Researcher: How can an antibody grip a surface that mixes charged side chains with small residues and exposed backbone? The target is a response regulator receiver domain protein from an unclassified Syntrophus.

Its sequence is: MLKILLVRRDADSLSSLSSALGGYKEVELETASSGEEALTLLSGRTADLVVADENLGDMTGIELSRRLVNVNPMINCAVVSSLSPEEFHEATEGLGIMSQLPEHSTAHDAEIVISTLKCIKGILD

The starting Fv is: VH: EVKLEESGGGLVQPGGSMKLSCAASGFDSDIFRIDWVRQSPEKGLEWVAEIDSEIDGYATNYAESVKGRFTISRDDSRSVVYLQMNNLKPEDTGIYYCTGYSLQYWGQGTTLTVSS VL: DIVLTQSPASLAVSLGQRATISCRASESLKLGSENRLNWFQQKAGQPPKFLIYAASNRMSGVPARFSGSGSGTDFSLIIHPVEEDDTAVYFCQQNLSDTDTFGGGTKLEIK

Co-folded model of the target and the binder:
Amino acid sequence: MLKILLVRRDADSLSSLSSALGGYKEVELETASSGEEALTLLSGRTADLVVADENLGDMTGIELSRRLVNVNPMINCAVVSSLSPEEFHEATEGLGIMSQLPEHSTAHDAEIVISTLKCIKGILD
Amino acid sequence: EVKLEESGGGLVQPGGSMKLSCAASGFDSDIFRIDWVRQSPEKGLEWVAEIDSEIDGYATNYAESVKGRFTISRDDSRSVVYLQMNNLKPEDTGIYYCTGYSLQYWGQGTTLTVSS
Amino acid sequence: DIVLTQSPASLAVSLGQRATISCRASESLKLGSENRLNWFQQKAGQPPKFLIYAASNRMSGVPARFSGSGSGTDFSLIIHPVEEDDTAVYFCQQNLSDTDTFGGGTKLEIK
Repeated sequence: MLKILLVRRDADSLSSLSSALGGYKEVELETASSGEEALTLLSGRTADLVVADENLGDMTGIELSRRLVNVNPMINCAVVSSLSPEEFHEATEGLGIMSQLPEHSTAHDAEIVISTLKCIKGILD
Repeated sequence: EVKLEESGGGLVQPGGSMKLSCAASGFDSDIFRIDWVRQSPEKGLEWVAEIDSEIDGYATNYAESVKGRFTISRDDSRSVVYLQMNNLKPEDTGIYYCTGYSLQYWGQGTTLTVSS
Repeated sequence: DIVLTQSPASLAVSLGQRATISCRASESLKLGSENRLNWFQQKAGQPPKFLIYAASNRMSGVPARFSGSGSGTDFSLIIHPVEEDDTAVYFCQQNLSDTDTFGGGTKLEIK
């Protein structure tokens, strides 16, 4: 069972990615509506992956990923970003981000995320 | 564009064999799981079998009703998943759907009729 | 296997009214904070379409007039207001166990 926390500002944000991830039987999906809410939830429970929208209102998805390193560096992060791959790499250097996701992620992107996470967990187990 | 196309259905006598194919285009063939689901008027929707991607070691799982008779396999170089069905029974009659992304994408189905 | 019992087997609902479809599971479908109960819609001549995951969450593109509720063993799909396009068979499905199972289906007709 893969525990995924999806962080987005509005319920309508990332709706395609949210429904695609939540439709997988291997996935237990929870949601948070801000970076601070996500950090609060993760102080009391674990997640295998945090998927963060680009702008969470109170912070960016990249900033959330930076803070998560201090909370629990074993939590994987995927971040939605419209940056070019080169710009994204520069902005996230040293954070160990699992993947950059497109703004309009699809069921295909969810499949990639889930398969990548399974591979990482298999190595760590 | 993601597309699932089933083929290989038809009429077969009880005790016979049939091999279904599912052509998967627009997927990254190395990372997707495929499930077969069948439908009949008598039994409704029934999950049949699954085959995981290479990342999960091509793990397979089968419904009890088909275990030992059906074999799911895949050829990633051709982006095709197969369902080999042996010792077919009248109760195996139905429409067979190929599905991806954990039942989120469905082909149009191919019909298998097992009858004398 | 987990048995899913749908009721009614069929119903006819006037345009603009409410349709309620029930699904009862033979055991609790709860996993952590989720209920592992999904809903599918199947129109004549088409494959099933995934509507709702984890009891109450609409798939992308599903109109807001579809809603799901319930917990544990008792679940409902509510369609309000019912439109002509909603003529279909509706299936509940569980993905808690390693072997997925489906309900027997509920046929909705618009009268």

Modeller: It needs to match both charge and shape. All structures and binding outcomes here are computed, not measured. Numbering is sequential along each chain; antibody residues carry VH or VL, and unlabelled ones are the target's. Each trial is compared with the reference, the best design so far.

Researcher: After VH Tyr101Ile + Ser102Trp, does binding go down?

Modeller: Yes, predicted binding falls sharply. In the reference's CDR-H3, VH Tyr101 lies against Ala107, His108 and Glu111, while VH Ser102 hydrogen-bonds to the Gly23 and Lys25 backbone. The variant has no reliable pose, so crowding by tryptophan is only a guess.

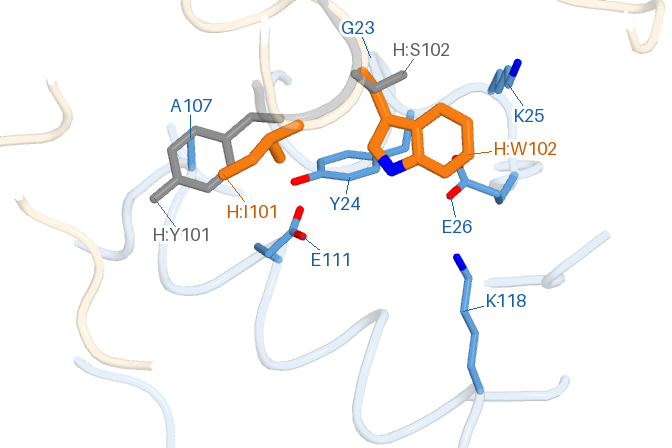
VH Tyr101Ile + Ser102Trp, laid onto the earlier pose near Gly23 to Glu26, Ala107 and Glu111, with old side chains gray, new ones orange and target residues blue. Dashes in these pictures mark polar contacts in a single prediction; the text goes by what most predictions agree on, which may be fewer bonds.

Researcher: Good or bad for binding: VH Ile55Phe + Tyr101Ile with VL Tyr53Phe?

Modeller: Very bad, as modelled. VH Phe55 still meets Ser115 and Cys119, but VH Ile101 cannot hydrogen-bond to His108, and VL Phe53 loses the tyrosine's bonds to Ser18. Removing both hydroxyls may be costly.

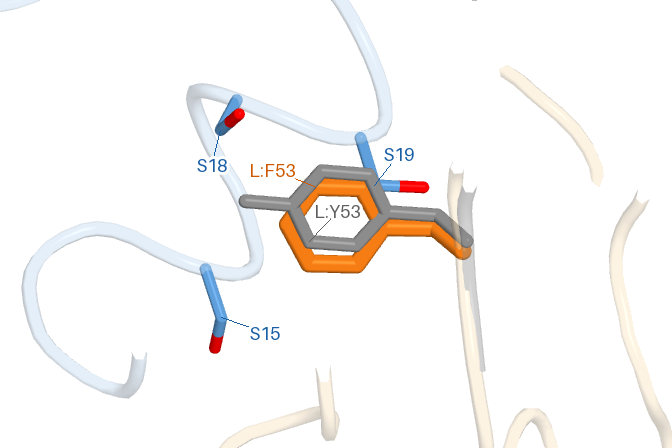
VL Tyr53Phe beside Ser15, Ser18 and Ser19, with the old binder laid onto the new pose.

Researcher: Does VH Asp56Ser with VL Leu31Ser weaken the interaction?

Modeller: No, it is predicted to tighten, and this becomes the reference. VL position 31 largely withdraws from Met1. VH position 56 gives up its salt bridge to Lys118, but VH Asp52 takes over, suggesting that one acidic partner suffices.

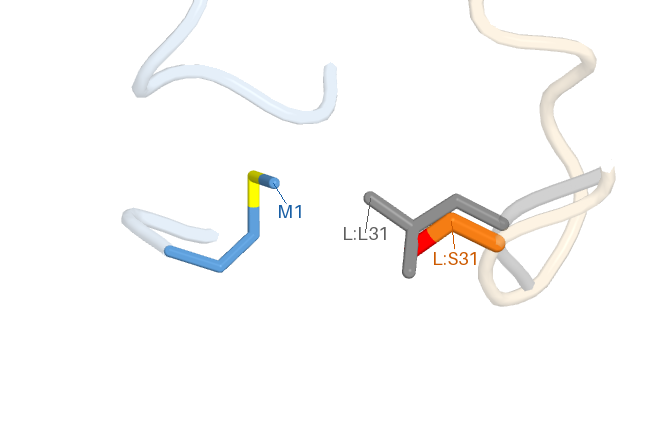
VL Leu31Ser beside Met1.

Researcher: True or false: VH Ile31Glu + Phe32Ile with VL Glu34Gln would outperform the reference.

Modeller: True in the prediction, so all three carry forward. The VH pair still touches Ile112 and Glu111, though a backbone bond to Ser115 goes. VL Gln34 keeps the hydrogen bond to Leu29's backbone while removing a negative charge beside Glu28, which may ease repulsion.

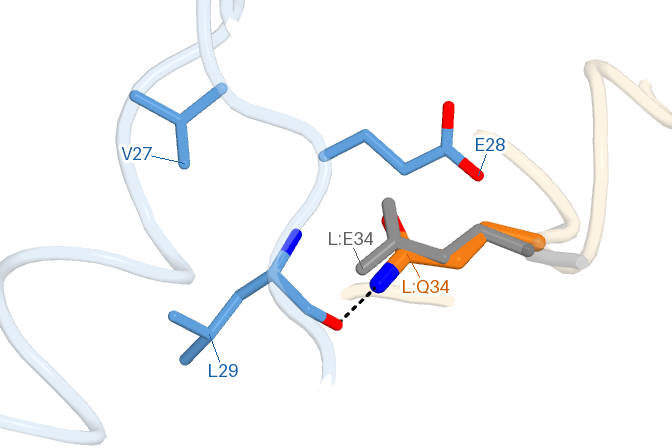
VL Glu34Gln beside Val27, Glu28 and Leu29.

Researcher: Does VH Ser56Asp with VL Arg36Lys + Met59Gln reduce the hold on the target?

Modeller: Yes, the modelled hold is reduced. VH Asp56 keeps a bond to Ser115, and VL Gln59 swaps packing on Ser19 for a hydrogen bond. VL Arg36 bonds to the backbone of Tyr24, Lys25 and Val27; lysine misses Lys25's, perhaps because it lacks arginine's spread of donors.

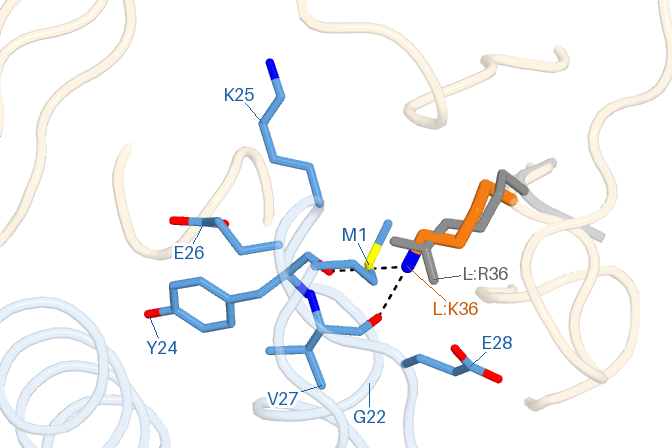
VL Arg36Lys near Met1 and Tyr24 to Glu28.

Researcher: VH Phe27Asp + Ile55Pro + Ser102Thr would impair recognition. True?

Modeller: True, computed recognition suffers. VH position 27 loses a faint contact with His108, while VH Pro55 stays on Ser115. VH Thr102 loses the bond to Lys25's backbone, and VL Arg36 also loses backbone bonds, so even an added methyl may disturb this loop.

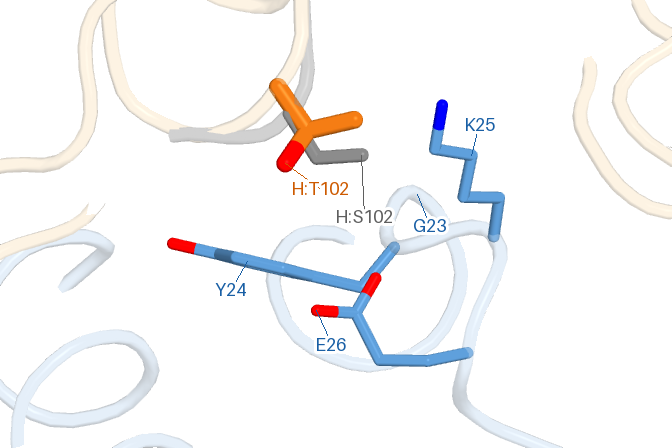
VH Ser102Thr beside Gly23 to Glu26.

Researcher: Does binding drop after VH Tyr105Leu with VL Ser60Asp + Asp100Leu?

Modeller: No, predicted binding rises, making this the reference. VL Asp60 trades a hydrogen bond to Ser16 for one to Ser15 and packs against both, while VH Glu31 gains a bond to His108. These may offset the salt bridge to Lys25 that VL Leu100 cannot make. Neither residue at VH position 105 makes lasting contact.

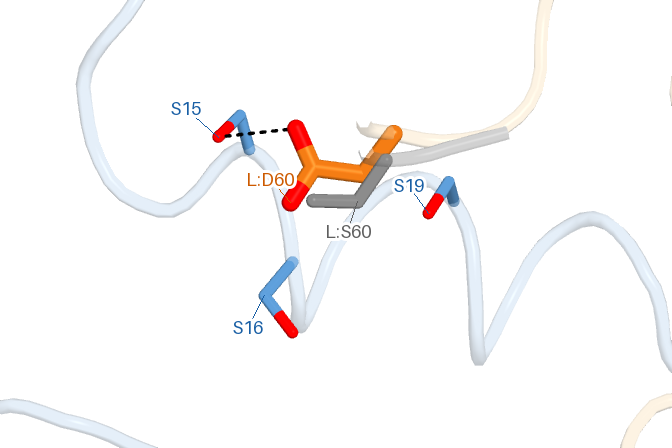
VL Ser60Asp beside Ser15, Ser16 and Ser19.

Researcher: Is VH Ser102Arg with VL Tyr53His + Arg58Leu good or bad?

Modeller: Bad by a wide predicted margin. VH Arg102 pairs with Glu26 but abandons serine's backbone bonds and nears the positive Lys118. The salt bridges from VH Arg33 to Glu26 and VH Glu50 to Lys25 disappear, suggesting a disrupted charge network. VL His53 covers Gly22 but no longer Ser19 or Gly23, and VL position 58 loses a marginal contact.

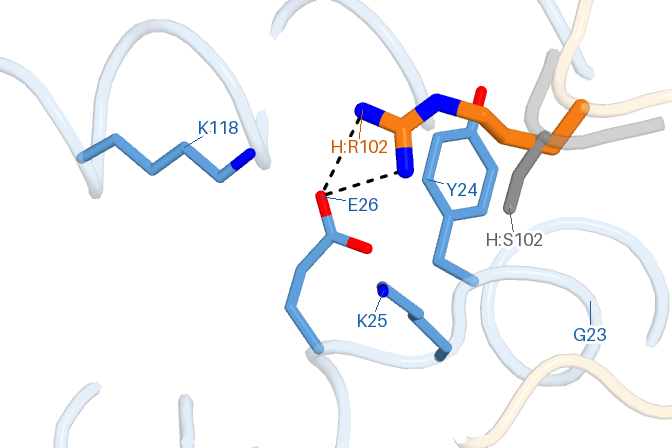
VH Ser102Arg near Gly23 to Glu26 and Lys118.

Researcher: Would VH Ser56Lys with VL Gly32Asp + Arg36Phe weaken the interaction?

Modeller: Yes, the predicted weakening is severe. With no dependable pose, I can only reason from the reference: phenylalanine cannot supply VL Arg36's bond to Val27's backbone, and the new lysine and aspartate would approach like charges, Lys118 and Glu28 respectively.

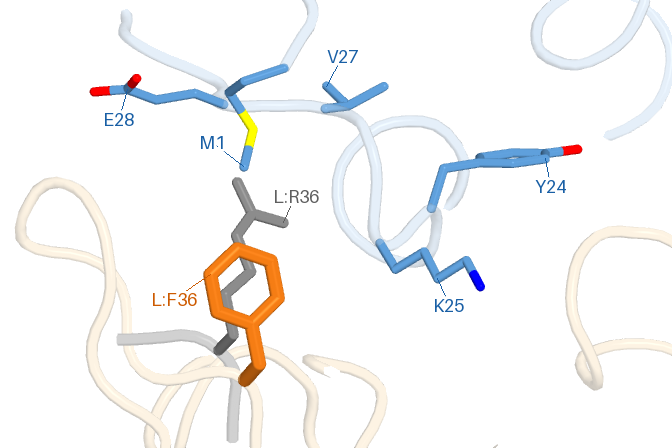
VL Arg36Phe near Met1, Tyr24, Lys25, Val27 and Glu28.

Researcher: True or false: VL Gln34Ser + Asn95Glu would beat the reference.

Modeller: False, the two roughly tie in the prediction, and the reference stays. VL Ser34 still touches Glu28 but loses the Leu29 bond. VL Glu95 rests against Lys25 as asparagine does, without forming a salt bridge.

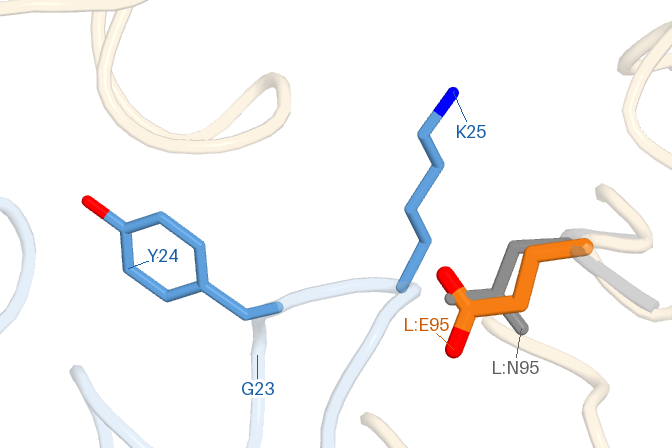
VL Asn95Glu beside Gly23, Tyr24 and Lys25.

Researcher: Does VH Ser53Thr with VL Ser31Thr + Asn95Ser loosen the hold?

Modeller: No, the computed hold is about the same. Both threonines, like the serines they replace, only graze the target, and VL Ser95 still meets Lys25. VH Glu31 loses its His108 and Ile112 contacts, and VH Ser102 its Gly23 bond, at no evident cost.

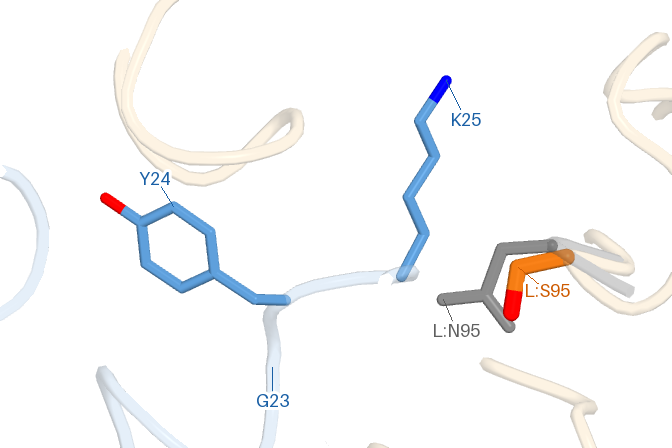
VL Asn95Ser beside Gly23, Tyr24 and Lys25.

Researcher: VH Ile32Leu + Glu50Ser with VL Asn95Arg would impair recognition. True?

Modeller: True, predicted recognition is badly impaired, and the pose shifts. VH Ser50 loses the salt bridge to Lys25, VL Arg95 moves from Lys25 to Gly23, and VH Leu32 hardly reaches Glu111. Removing an acid while adding a base plausibly makes the site unwelcoming to Lys25.

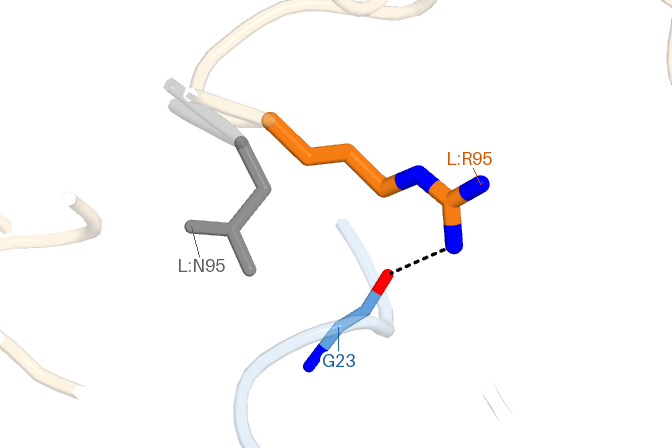
VL Asn95Arg beside Gly23, with the old binder laid onto the new pose.

Researcher: Does binding fall with VH Ser102Tyr and VL Asn95Tyr?

Modeller: Yes, steeply in the model. Both rings touch Lys25, but VH Ser102's backbone bonds vanish and VL Phe50 leaves Gly23. The added bulk probably keeps this loop from seating closely.

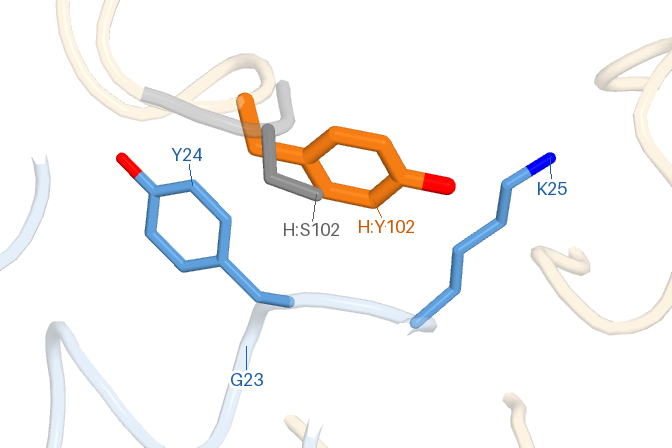
VH Ser102Tyr beside Gly23, Tyr24 and Lys25.

Researcher: Good or bad: VH Glu31Tyr + Arg33Lys with VL Asp60Tyr?

Modeller: Neither, by prediction. VH Tyr31 keeps Ile112 and VL Tyr60 keeps Ser15 and Ser16, though each loses a hydrogen bond. VH Lys33 drops the Glu26 salt bridge but also sits farther from Lys118, so gains and losses may cancel.

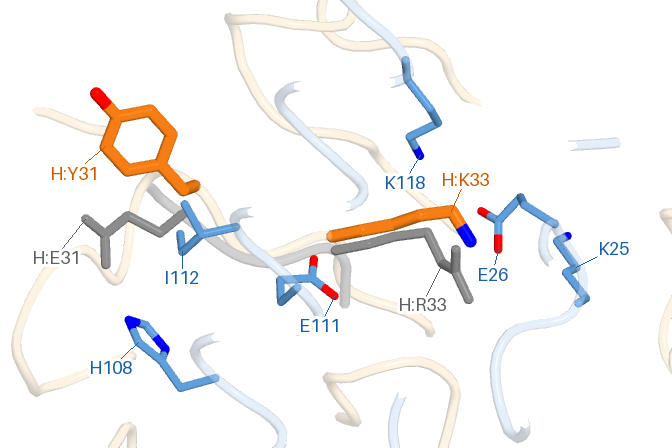
VH Glu31Tyr + Arg33Lys near Lys25, Glu26, His108, Glu111, Ile112 and Lys118.

Researcher: Does VH Tyr101Ser + Gln104Tyr with VL Gln34Asn weaken the interaction?

Modeller: Yes, it is expected to weaken greatly. VH Ser101 contacts Tyr24 instead of Ala107, His108 and Glu111. VH Tyr104 reaches Ala107 but forfeits glutamine's bond to Ala20's backbone. VL Asn34 loses the Leu29 bond, but that loss is tolerated with serine, which points toward the VH changes.

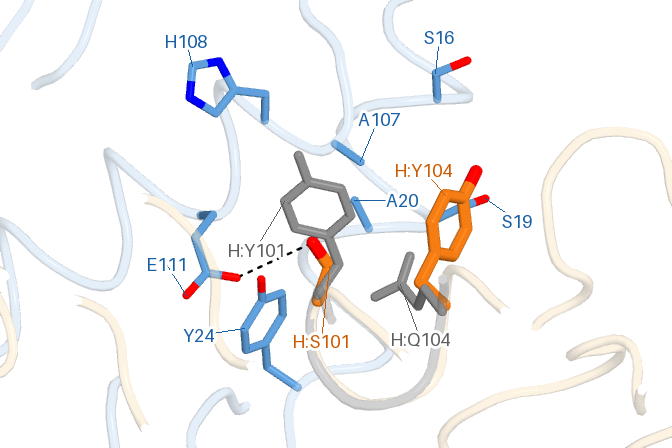
VH Tyr101Ser + Gln104Tyr near Ser19, Ala20, Tyr24, Ala107, His108 and Glu111.

Researcher: True or false: VH Glu31Ile with VL Gln34Glu + Asp60Ser would outperform the reference.

Modeller: False, it is predicted to underperform. These restore starting residues: VH Ile31 packs more widely but loses the His108 bond, VL Ser60 leaves Ser15 for a bond to Ser16, and VL Glu34 returns a negative charge beside Glu28. Their individual shares cannot be separated.

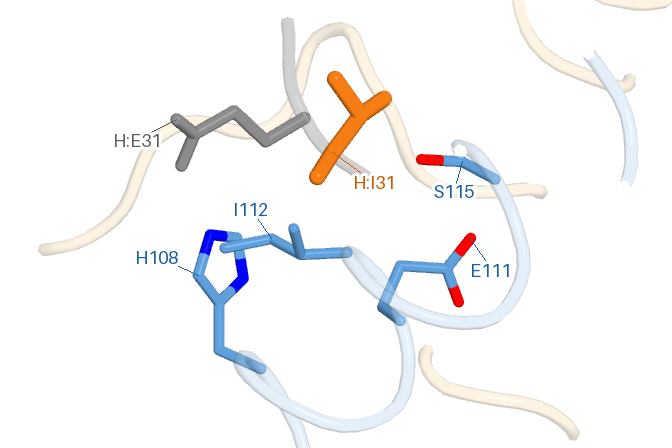
VH Glu31Ile beside His108, Glu111, Ile112 and Ser115.

Researcher: Which design comes out best?

Modeller: The one with VH Ile31Glu + Phe32Ile + Asp56Ser + Tyr105Leu and VL Leu31Ser + Glu34Gln + Ser60Asp + Asp100Leu. Its modelled interface is confident, and it is predicted to bind far better than the start.

Its sequence is: VH: EVKLEESGGGLVQPGGSMKLSCAASGFDSDEIRIDWVRQSPEKGLEWVAEIDSEISGYATNYAESVKGRFTISRDDSRSVVYLQMNNLKPEDTGIYYCTGYSLQLWGQGTTLTVSS VL: DIVLTQSPASLAVSLGQRATISCRASESLKSGSQNRLNWFQQKAGQPPKFLIYAASNRMDGVPARFSGSGSGTDFSLIIHPVEEDDTAVYFCQQNLSDTLTFGGGTKLEIK

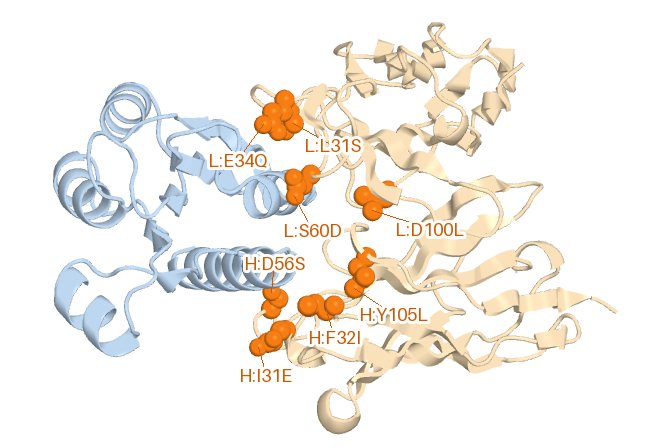
The whole final complex, with the target pale blue, the binder pale orange and side chains that differ from the start as orange spheres.

Researcher: What does this target want from a binder?

Modeller: Replacements come in groups, so single positions are inferences. The predictions favor side chains that hydrogen-bond to the backbone from Ala20 to Val27: a small serine at VH 102, glutamine at VH 104 and arginine at VL 36. They favor tyrosine at VH 101 against Ala107, His108 and Glu111, and at VL 53 over Ser19, Gly22 and Gly23. Acids at VH 50 and 52 suit Lys25 and Lys118, while a neutral residue at VL 34 suits Glu28. Glutamate at VH 31 and aspartate at VL 60 fit well, though tyrosines appear tolerable there. The predictions argue against enlarging VH Ser102, stripping either central tyrosine, or putting bulky or positive side chains at VL 95 beside Lys25.